The target is an ABM domain-containing protein from Pseudomonadota.

Target sequence: MAVTEIVRLRPAEGVDEETFLAASEVFEQDYVRHRQGFIRRTLLRGDDGDWAVIVDWATITDAEASMAAFPTDAASAPFKAVLDPATFEMKRYVVERIFEPS

Starting minibinder sequence: NDDDNEPNEPPEARELRREVEEVKRAYEGLMLRLREGVPIEDLERTLAAAERNLAALEELGVGKTDRIALRFVIAGLKKAIRAMQ

A model of the two together, with the target as the first chain:
């Protein structure tokens, strides 16, 4: 069963948008794309300084393994350094349907 | 890493890094089994250890990567404890 994680988060105080985006890119290259079951990550910018990330996984086990390793894996350290961990909120959903353009 | 594996690292910092690795392993194990159920006391014990280790690293001014990891471990443990209450 494919799952989608929706994460809400804010950059750490004093981190500008360029720095945050650069750290997110490093995280995508060094951690996320190497995770088993990774399908797609979408980074979303809100108007009020909030950000969201949508991550699609092949299975809930793949998603759980990635989330369990994220706090302690060295490859995620540059991204963690630019995040406010108190603002990190995640919900996980089973993918029921995907509608594609024709 | 600004201070991991520094040649002049104080001995207490080396011992603290070992303790931090134990907390990291405990955290990962708890999170992998969280859906199946874990005792709340295991979450609370790991949280207390993570908070003590973070405070000690901050006081010594070492272990920048470990301090970052522990902040996320602490946040994750607090969320897990809240979800069980």
């Amino acid at each position: 069963m494919a799952v989608t994680e929706i994460v809400r988060l804010r950059p750490a105080e004093g981190v500008d948008e360029e720095t945050f985006l650069a750290a997110s890119e490093v995280f995508e290259q060094d951690y996320v794309r190497h995770r088993q079951g990774f399908i797609r990550r979408t980074l979303l910018r809100g108007d009020d300084g909030d950000w969201a990330v949508i991550v699609d996984w092949a299975t809930i086990t793949d998603a759980e393994a990635s989330m369990a390793a994220f706090p302690t894996d060295a490859a995620s350290a540059p991204f963690k350094a630019v995040l406010d961990p108190a603002t990190f909120e995640m919900k996980r959903y089973v993918v029921e349907r995907i509608f594609e353009p024709s | 890493n600004d201070d991991d594996n520094e040649p002049n690292e104080p001995p207490e910092a080396r011992e603290l890094r070992r303790e931090v690795e134990e907390v990291k392993r405990a955290y990962e194990g708890l999170m992998l089994r969280l859906r199946e159920g874990v005792p709340i006391e295991d979450l609370e014990r790991t949280l207390a250890a993570a908070e003590r280790n973070l405070a000690a690293l901050e006081e010594l001014g070492v272990g920048k990567t470990d301090r970052i990891a522990l902040r996320f471990v602490i946040a994750g443990l607090k969320k897990a404890i809240r979800a069980m209450q």

All the structures and outcomes here are computed predictions, and none comes from an experiment.

## Step 1: M31H

Met31, on the binder's first helix, rests against the target's Ala68. The edit swaps its flexible, greasy side chain for a more polar histidine ring.

The modelled interface is essentially unchanged, so the starting design remains the running best. His31 keeps the Ala68 contact and also reaches the target's Met67, but that extra reach brings no clear benefit.

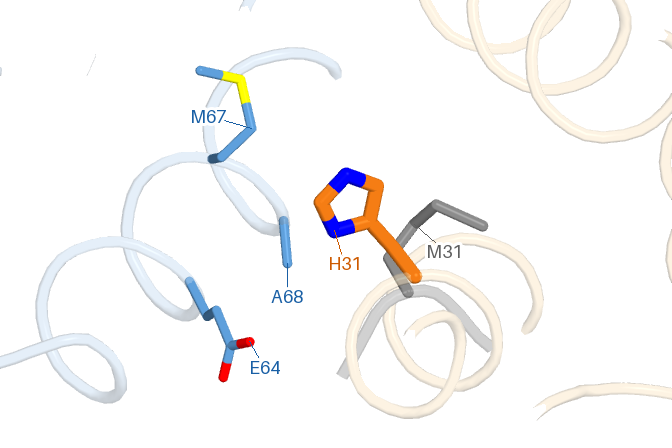
M31H, with the old side chain in gray, the new one in orange and the target's Glu64, Met67 and Ala68 in blue. Throughout, dashed lines are the polar contacts of just the one model drawn; a bond that most other predictions lack is treated as absent in the text.

## Step 2: A69W

On the binder's third helix, Ala69 just grazes the target's Pro71 and Thr72. Here it becomes tryptophan, the largest amino acid.

The modelled interface deteriorates sharply, and the edit is dropped. The binder can no longer be placed reliably on the target, so there are no new contacts to interpret. The likeliest explanation is that the bulky indole ring has too little room.

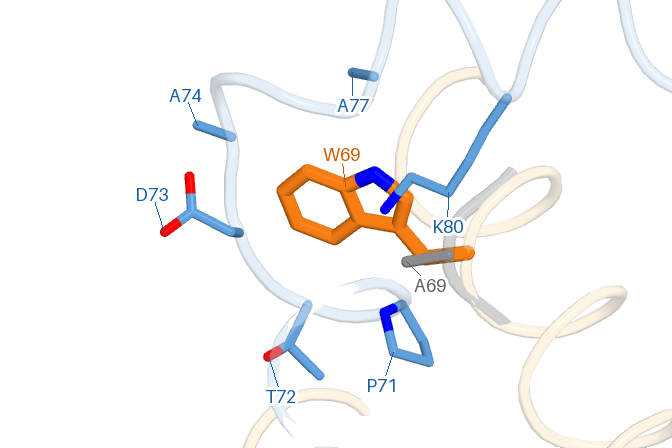
A69W beside the target's Pro71, Thr72, Asp73, Ala74, Ala77 and Lys80.

## Step 3: A69S

The same alanine, with its faint contact to the target's Pro71 and Thr72, now becomes serine, which adds only a hydroxyl group.

This time the modelled interface holds steady, and the running best keeps alanine. Ser69 makes a hydrogen bond to the backbone of Pro71. A small side chain seems to fit, though the new bond may only repay the cost of pulling the hydroxyl away from water.

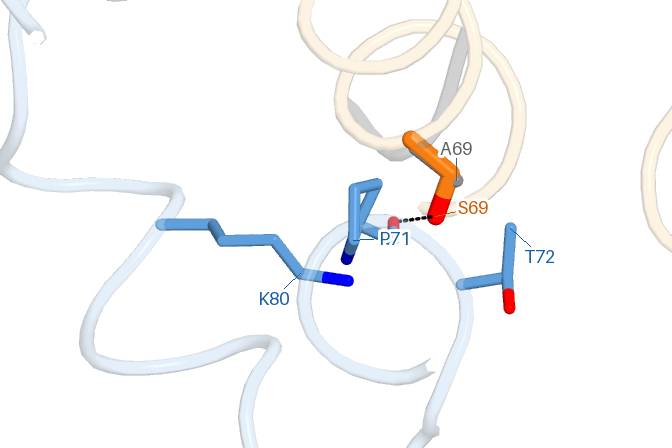
A69S with the target's Pro71, Thr72 and Lys80.

## Step 4: K24E

Lys24, on the binder's first helix, lies against the target's Thr72. Replacing it with glutamate turns a positive charge into a negative one.

The reversal makes little difference to the modelled interface and is not carried forward. Glu24 touches Thr72 as the lysine did, which suggests that this contact with a neutral residue is indifferent to the sign of the charge.

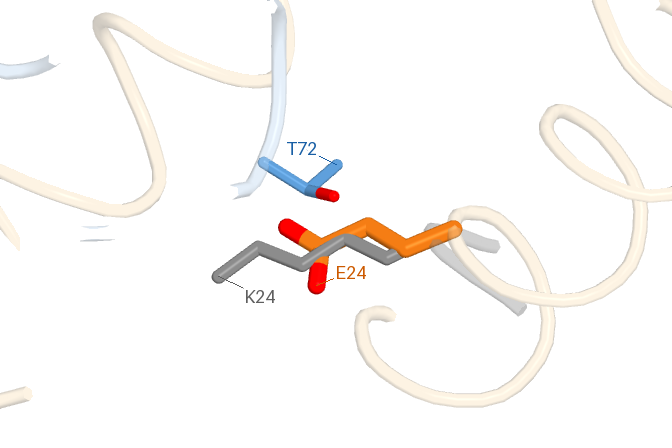
K24E next to the target's Thr72.

## Step 5: L32F

The binder's Leu32, also on the first helix, covers Ala65 and Ala68 on a helical stretch of the target. Phenylalanine keeps the position hydrophobic but makes it larger and flatter.

The modelled interface deteriorates, so leucine stays. Phe32 retains Ala65 but exchanges Ala68 for the target's Thr61. The rigid ring probably sits less snugly over the pair of alanines than a branched leucine does.

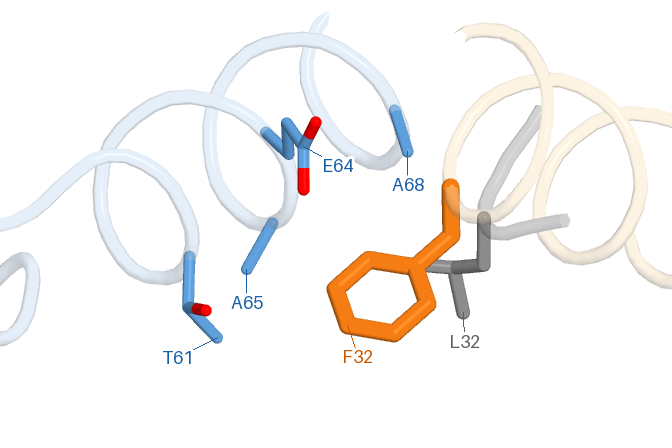
L32F with the target's Thr61, Glu64, Ala65 and Ala68.

## Step 6: K24Q

The binder's Lys24, still leaning on the target's Thr72, is changed to glutamine, which is polar but uncharged.

The modelled interface comes out about level, and the running best stands. Gln24 maintains the Thr72 contact, and elsewhere the binder's Val73 meets the target's Pro71. With positive, negative and neutral side chains faring alike, charge appears to matter little at position 24.

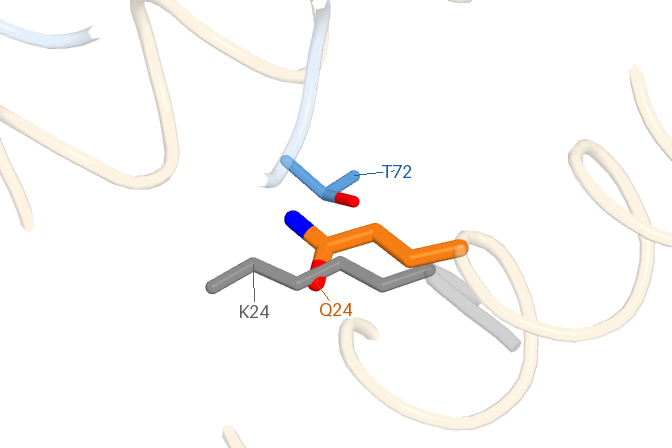
K24Q beside the target's Thr72.

## Step 7: M84L

Met84 sits at the far end of the binder's third helix and has no lasting contact with the target. It is replaced by leucine, a hydrophobic residue of similar size.

There is no real change in the modelled interface, and methionine is retained. Leu84 does not engage the target either, which probably explains the result.

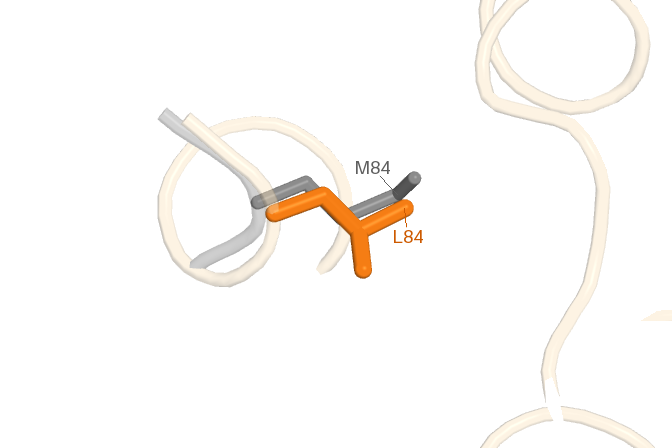
M84L, with no target residue close enough to be drawn.

## Step 8: F72W

Phe72, on the binder's third helix, nestles among the target's Phe70, Pro71, Lys80, Leu83 and Pro85. Tryptophan gives it a broader aromatic surface and a ring NH that can donate a hydrogen bond.

The modelled interface improves greatly, and this design becomes the running best. Trp72 keeps all of those partners and extends to the target's Phe88, while the binder's Lys79 gains a hydrogen bond to the backbone of Pro85. The larger ring likely fills this mostly hydrophobic pocket more completely. Even Lys80 can serve as a wall of such a pocket, since most of a lysine side chain is hydrocarbon.

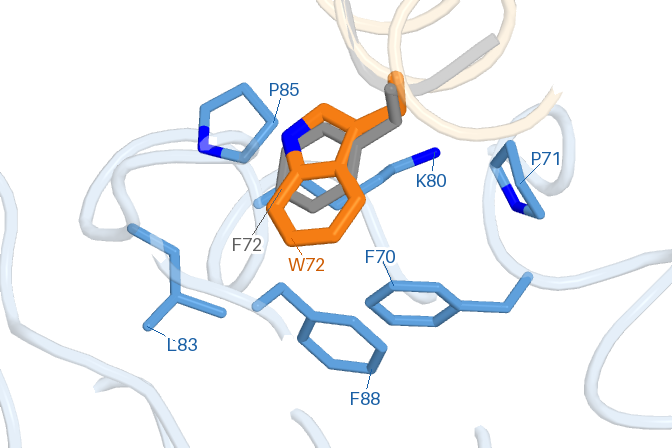
F72W among the target's Phe70, Pro71, Lys80, Leu83, Pro85 and Phe88.

## Step 9: G76F

One helical turn beyond Trp72, the binder's Gly76 has no side chain and makes no consistent contact with the target. The edit installs a phenylalanine.

With this change the modelled interface improves, and G76F joins F72W in the running best. Phe76 reaches the target's Met67, Phe70, Pro71 and Phe88. The binder's Lys79 also trades its hydrogen bond to the Pro85 backbone for a salt bridge with the target's Glu89.

The ring probably fills a gap that glycine left over nonpolar surface, extending the patch covered by Trp72. Replacing glycine may also steady the helix.

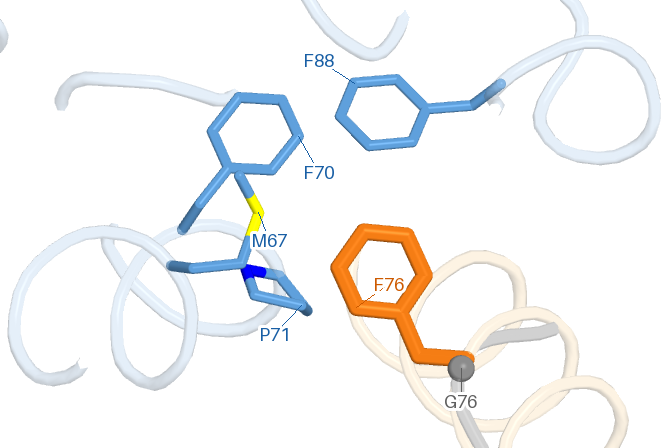
G76F with the target's Met67, Phe70, Pro71 and Phe88.

## Step 10: Y27F

Back on the binder's first helix, Tyr27 presses against the target's Pro71. Changing it to phenylalanine removes the hydroxyl and leaves the ring.

The modelled interface improves, so the running best takes on Y27F as well. Phe27 still contacts Pro71. Elsewhere, the binder's Thr65 now meets the target's Ala74, and its Lys79 gives up the Glu89 salt bridge and regains the hydrogen bond to Pro85.

The contact at position 27 does not itself explain the gain. One possibility is that the hydroxyl was partly buried without a good partner, and removing it lets the binder settle more comfortably.

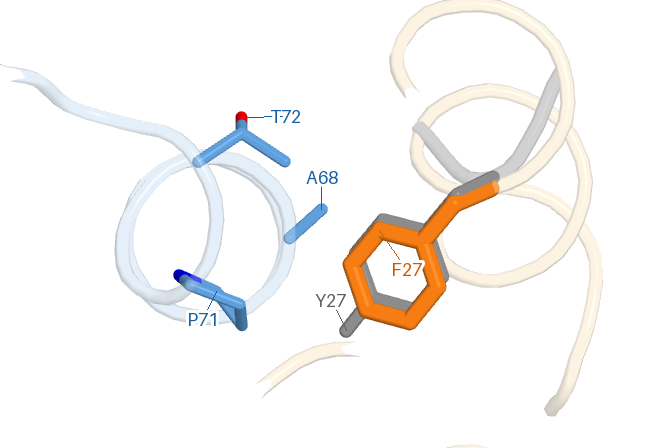
Y27F near the target's Ala68, Pro71 and Thr72.

## Step 11: N5L

Asn5 lies in a loop near the binder's N terminus, without any stable contact to the target. Its polar amide is exchanged for a hydrophobic leucine side chain.

The modelled interface stays much as it was, and the edit is left behind. Leu5 finds no steady partner on the target, so the added hydrophobic surface presumably goes unused.

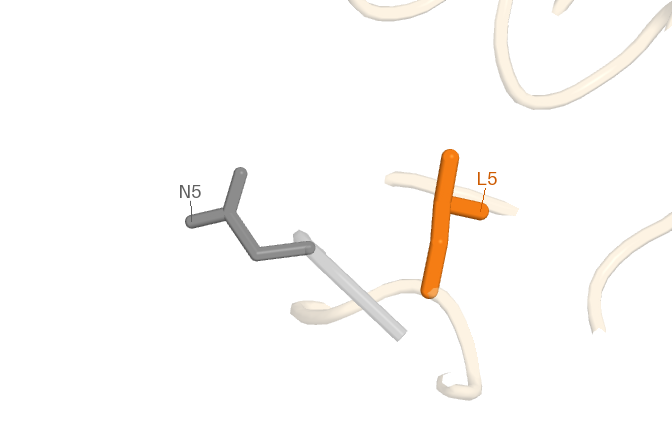
N5L, with the old binder laid onto the new pose and no target residue near enough to be drawn.

## Step 12: I68W

In the running best, Ile68 on the binder's third helix fits against the target's Ala77 and Lys80. This step puts tryptophan in its place.

The modelled interface deteriorates, and isoleucine is kept. Trp68 only brushes the target's Lys80 and Ala81, and the binder's Thr65 loses touch with Ala74. The ring seems unable to settle where the compact isoleucine sits, so a bigger side chain ends up packing less well.

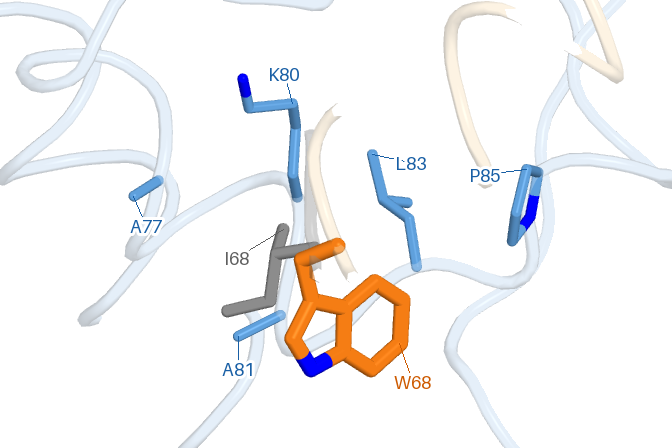
I68W with the target's Ala77, Lys80, Ala81, Leu83 and Pro85.

## Step 13: A69F

The binder's Ala69, which only skims the target's Pro71 and Thr72, is now replaced by phenylalanine.

The modelled interface deteriorates by a wide margin, leaving the running best as it was. Phe69 contacts the target's Thr72, Asp73, Ala74, Ala77 and Lys80. The binder's Arg35 gains packing against the target's Glu64, while its Thr65 parts from Ala74.

Touching more residues is no guarantee of a better fit. Since serine is tolerated here and both aromatic rings fare badly, a large side chain probably props the helix out of its preferred position.

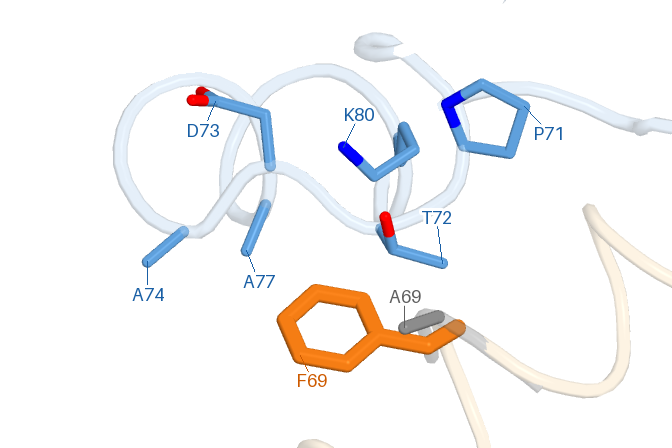
A69F beside the target's Pro71, Thr72, Asp73, Ala74, Ala77 and Lys80.

## Step 14: F76L

The binder's Phe76 now lies against the target's Met67, Pro71 and Phe88. Leucine offers a smaller hydrophobic side chain with no ring.

Under this edit the modelled interface deteriorates, so phenylalanine remains. Leu76 holds on to Pro71 and Phe88 but loses Met67, and a backbone hydrogen bond from the binder's Lys79 moves from the target's Pro85 to Ala86. Phenylalanine has outdone both glycine and leucine, which suggests that this site calls for the reach and flat face of the ring.

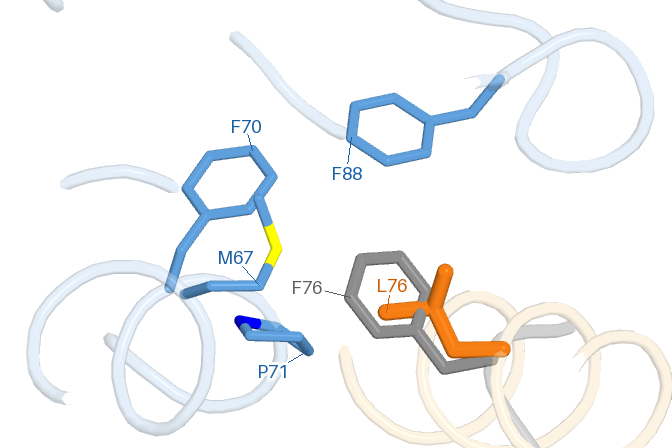
F76L with the target's Met67, Phe70, Pro71 and Phe88.

## Step 15: E36Q

Glu36, on the binder's first helix, has no persistent contact with the target. Glutamine preserves its shape while removing the negative charge.

The modelled interface hardly moves, and the running best keeps glutamate. Gln36 likewise forms no steady contact, so the charge here probably has little bearing on the target.

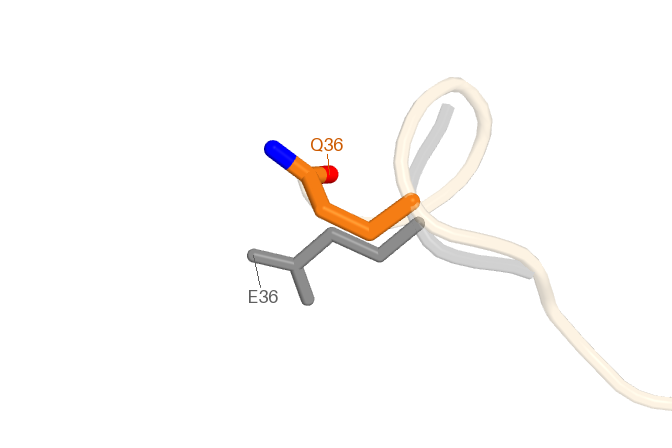
E36Q, with no target residue close enough to appear.

## Step 16: A75E

Ala75, on the binder's third helix, touches the target's Pro85. It is changed to the longer, negatively charged glutamate.

The modelled interface is about the same, and the edit is not adopted. Glu75 keeps Pro85 and adds the target's Ala86. Its hydrocarbon stem may supply the packing while its charged tip stays in water, as is common at the rim of an interface.

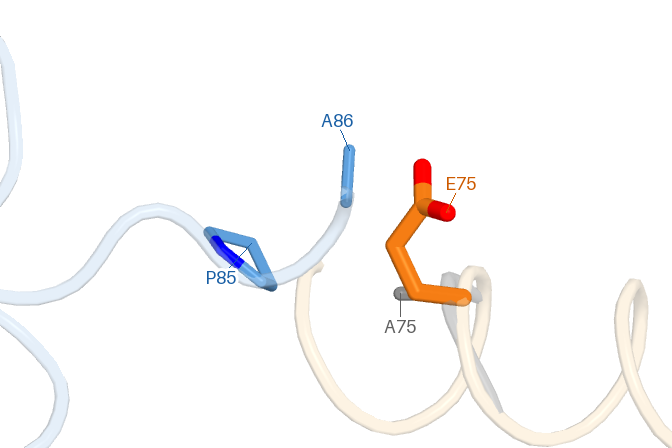
A75E beside the target's Pro85 and Ala86.

## The overall best

The best design is Y27F/F72W/G76F. Its modelled interface improves greatly on that of the starting design and is predicted with confidence.

Final minibinder sequence: NDDDNEPNEPPEARELRREVEEVKRAFEGLMLRLREGVPIEDLERTLAAAERNLAALEELGVGKTDRIALRWVIAFLKKAIRAMQ

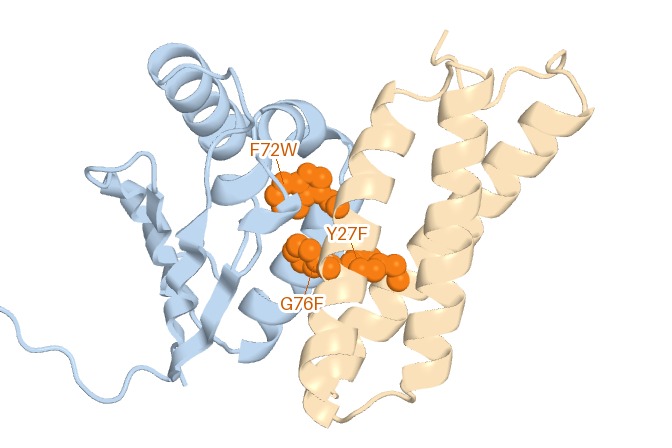
The whole final complex, with the target in pale blue, the binder in pale orange and the side chains that differ from the start as orange spheres.

## What this target wants from a binder

The predictions favor a cluster of aromatic rings over the hydrophobic surface around the target's Pro71 and Phe88. Tryptophan at binder position 72 occupies the pocket lined by these residues and by Phe70, Lys80, Leu83 and Pro85, and in the final model it also hydrogen bonds to the Lys80 backbone. Phenylalanine at binder position 76 extends the coverage to the target's Met67, and at position 27 it is preferred to tyrosine against Pro71.

Around that core, the favored design keeps branched aliphatic side chains on the target's helical alanines, with the binder's Leu32 on Ala68 and its Ile68 on Ala77. Long basic residues supply polar links: the binder's Arg35 forms a salt bridge with the target's Glu64, and its Lys79 hydrogen bonds to the target backbone at Pro85 and Phe88. Neither is edited in these steps, so their importance is untested. Binder positions 24, 31 and 75 accept the polar replacements tried, while edits at 5, 36 and 84, away from the interface, have little effect.

The predictions argue against aromatic rings at binder positions 32 and 68, against shrinking Phe76, and most strongly against bulk at position 69, where alanine or serine fits. They favor a large side chain only where the target appears to have room for it.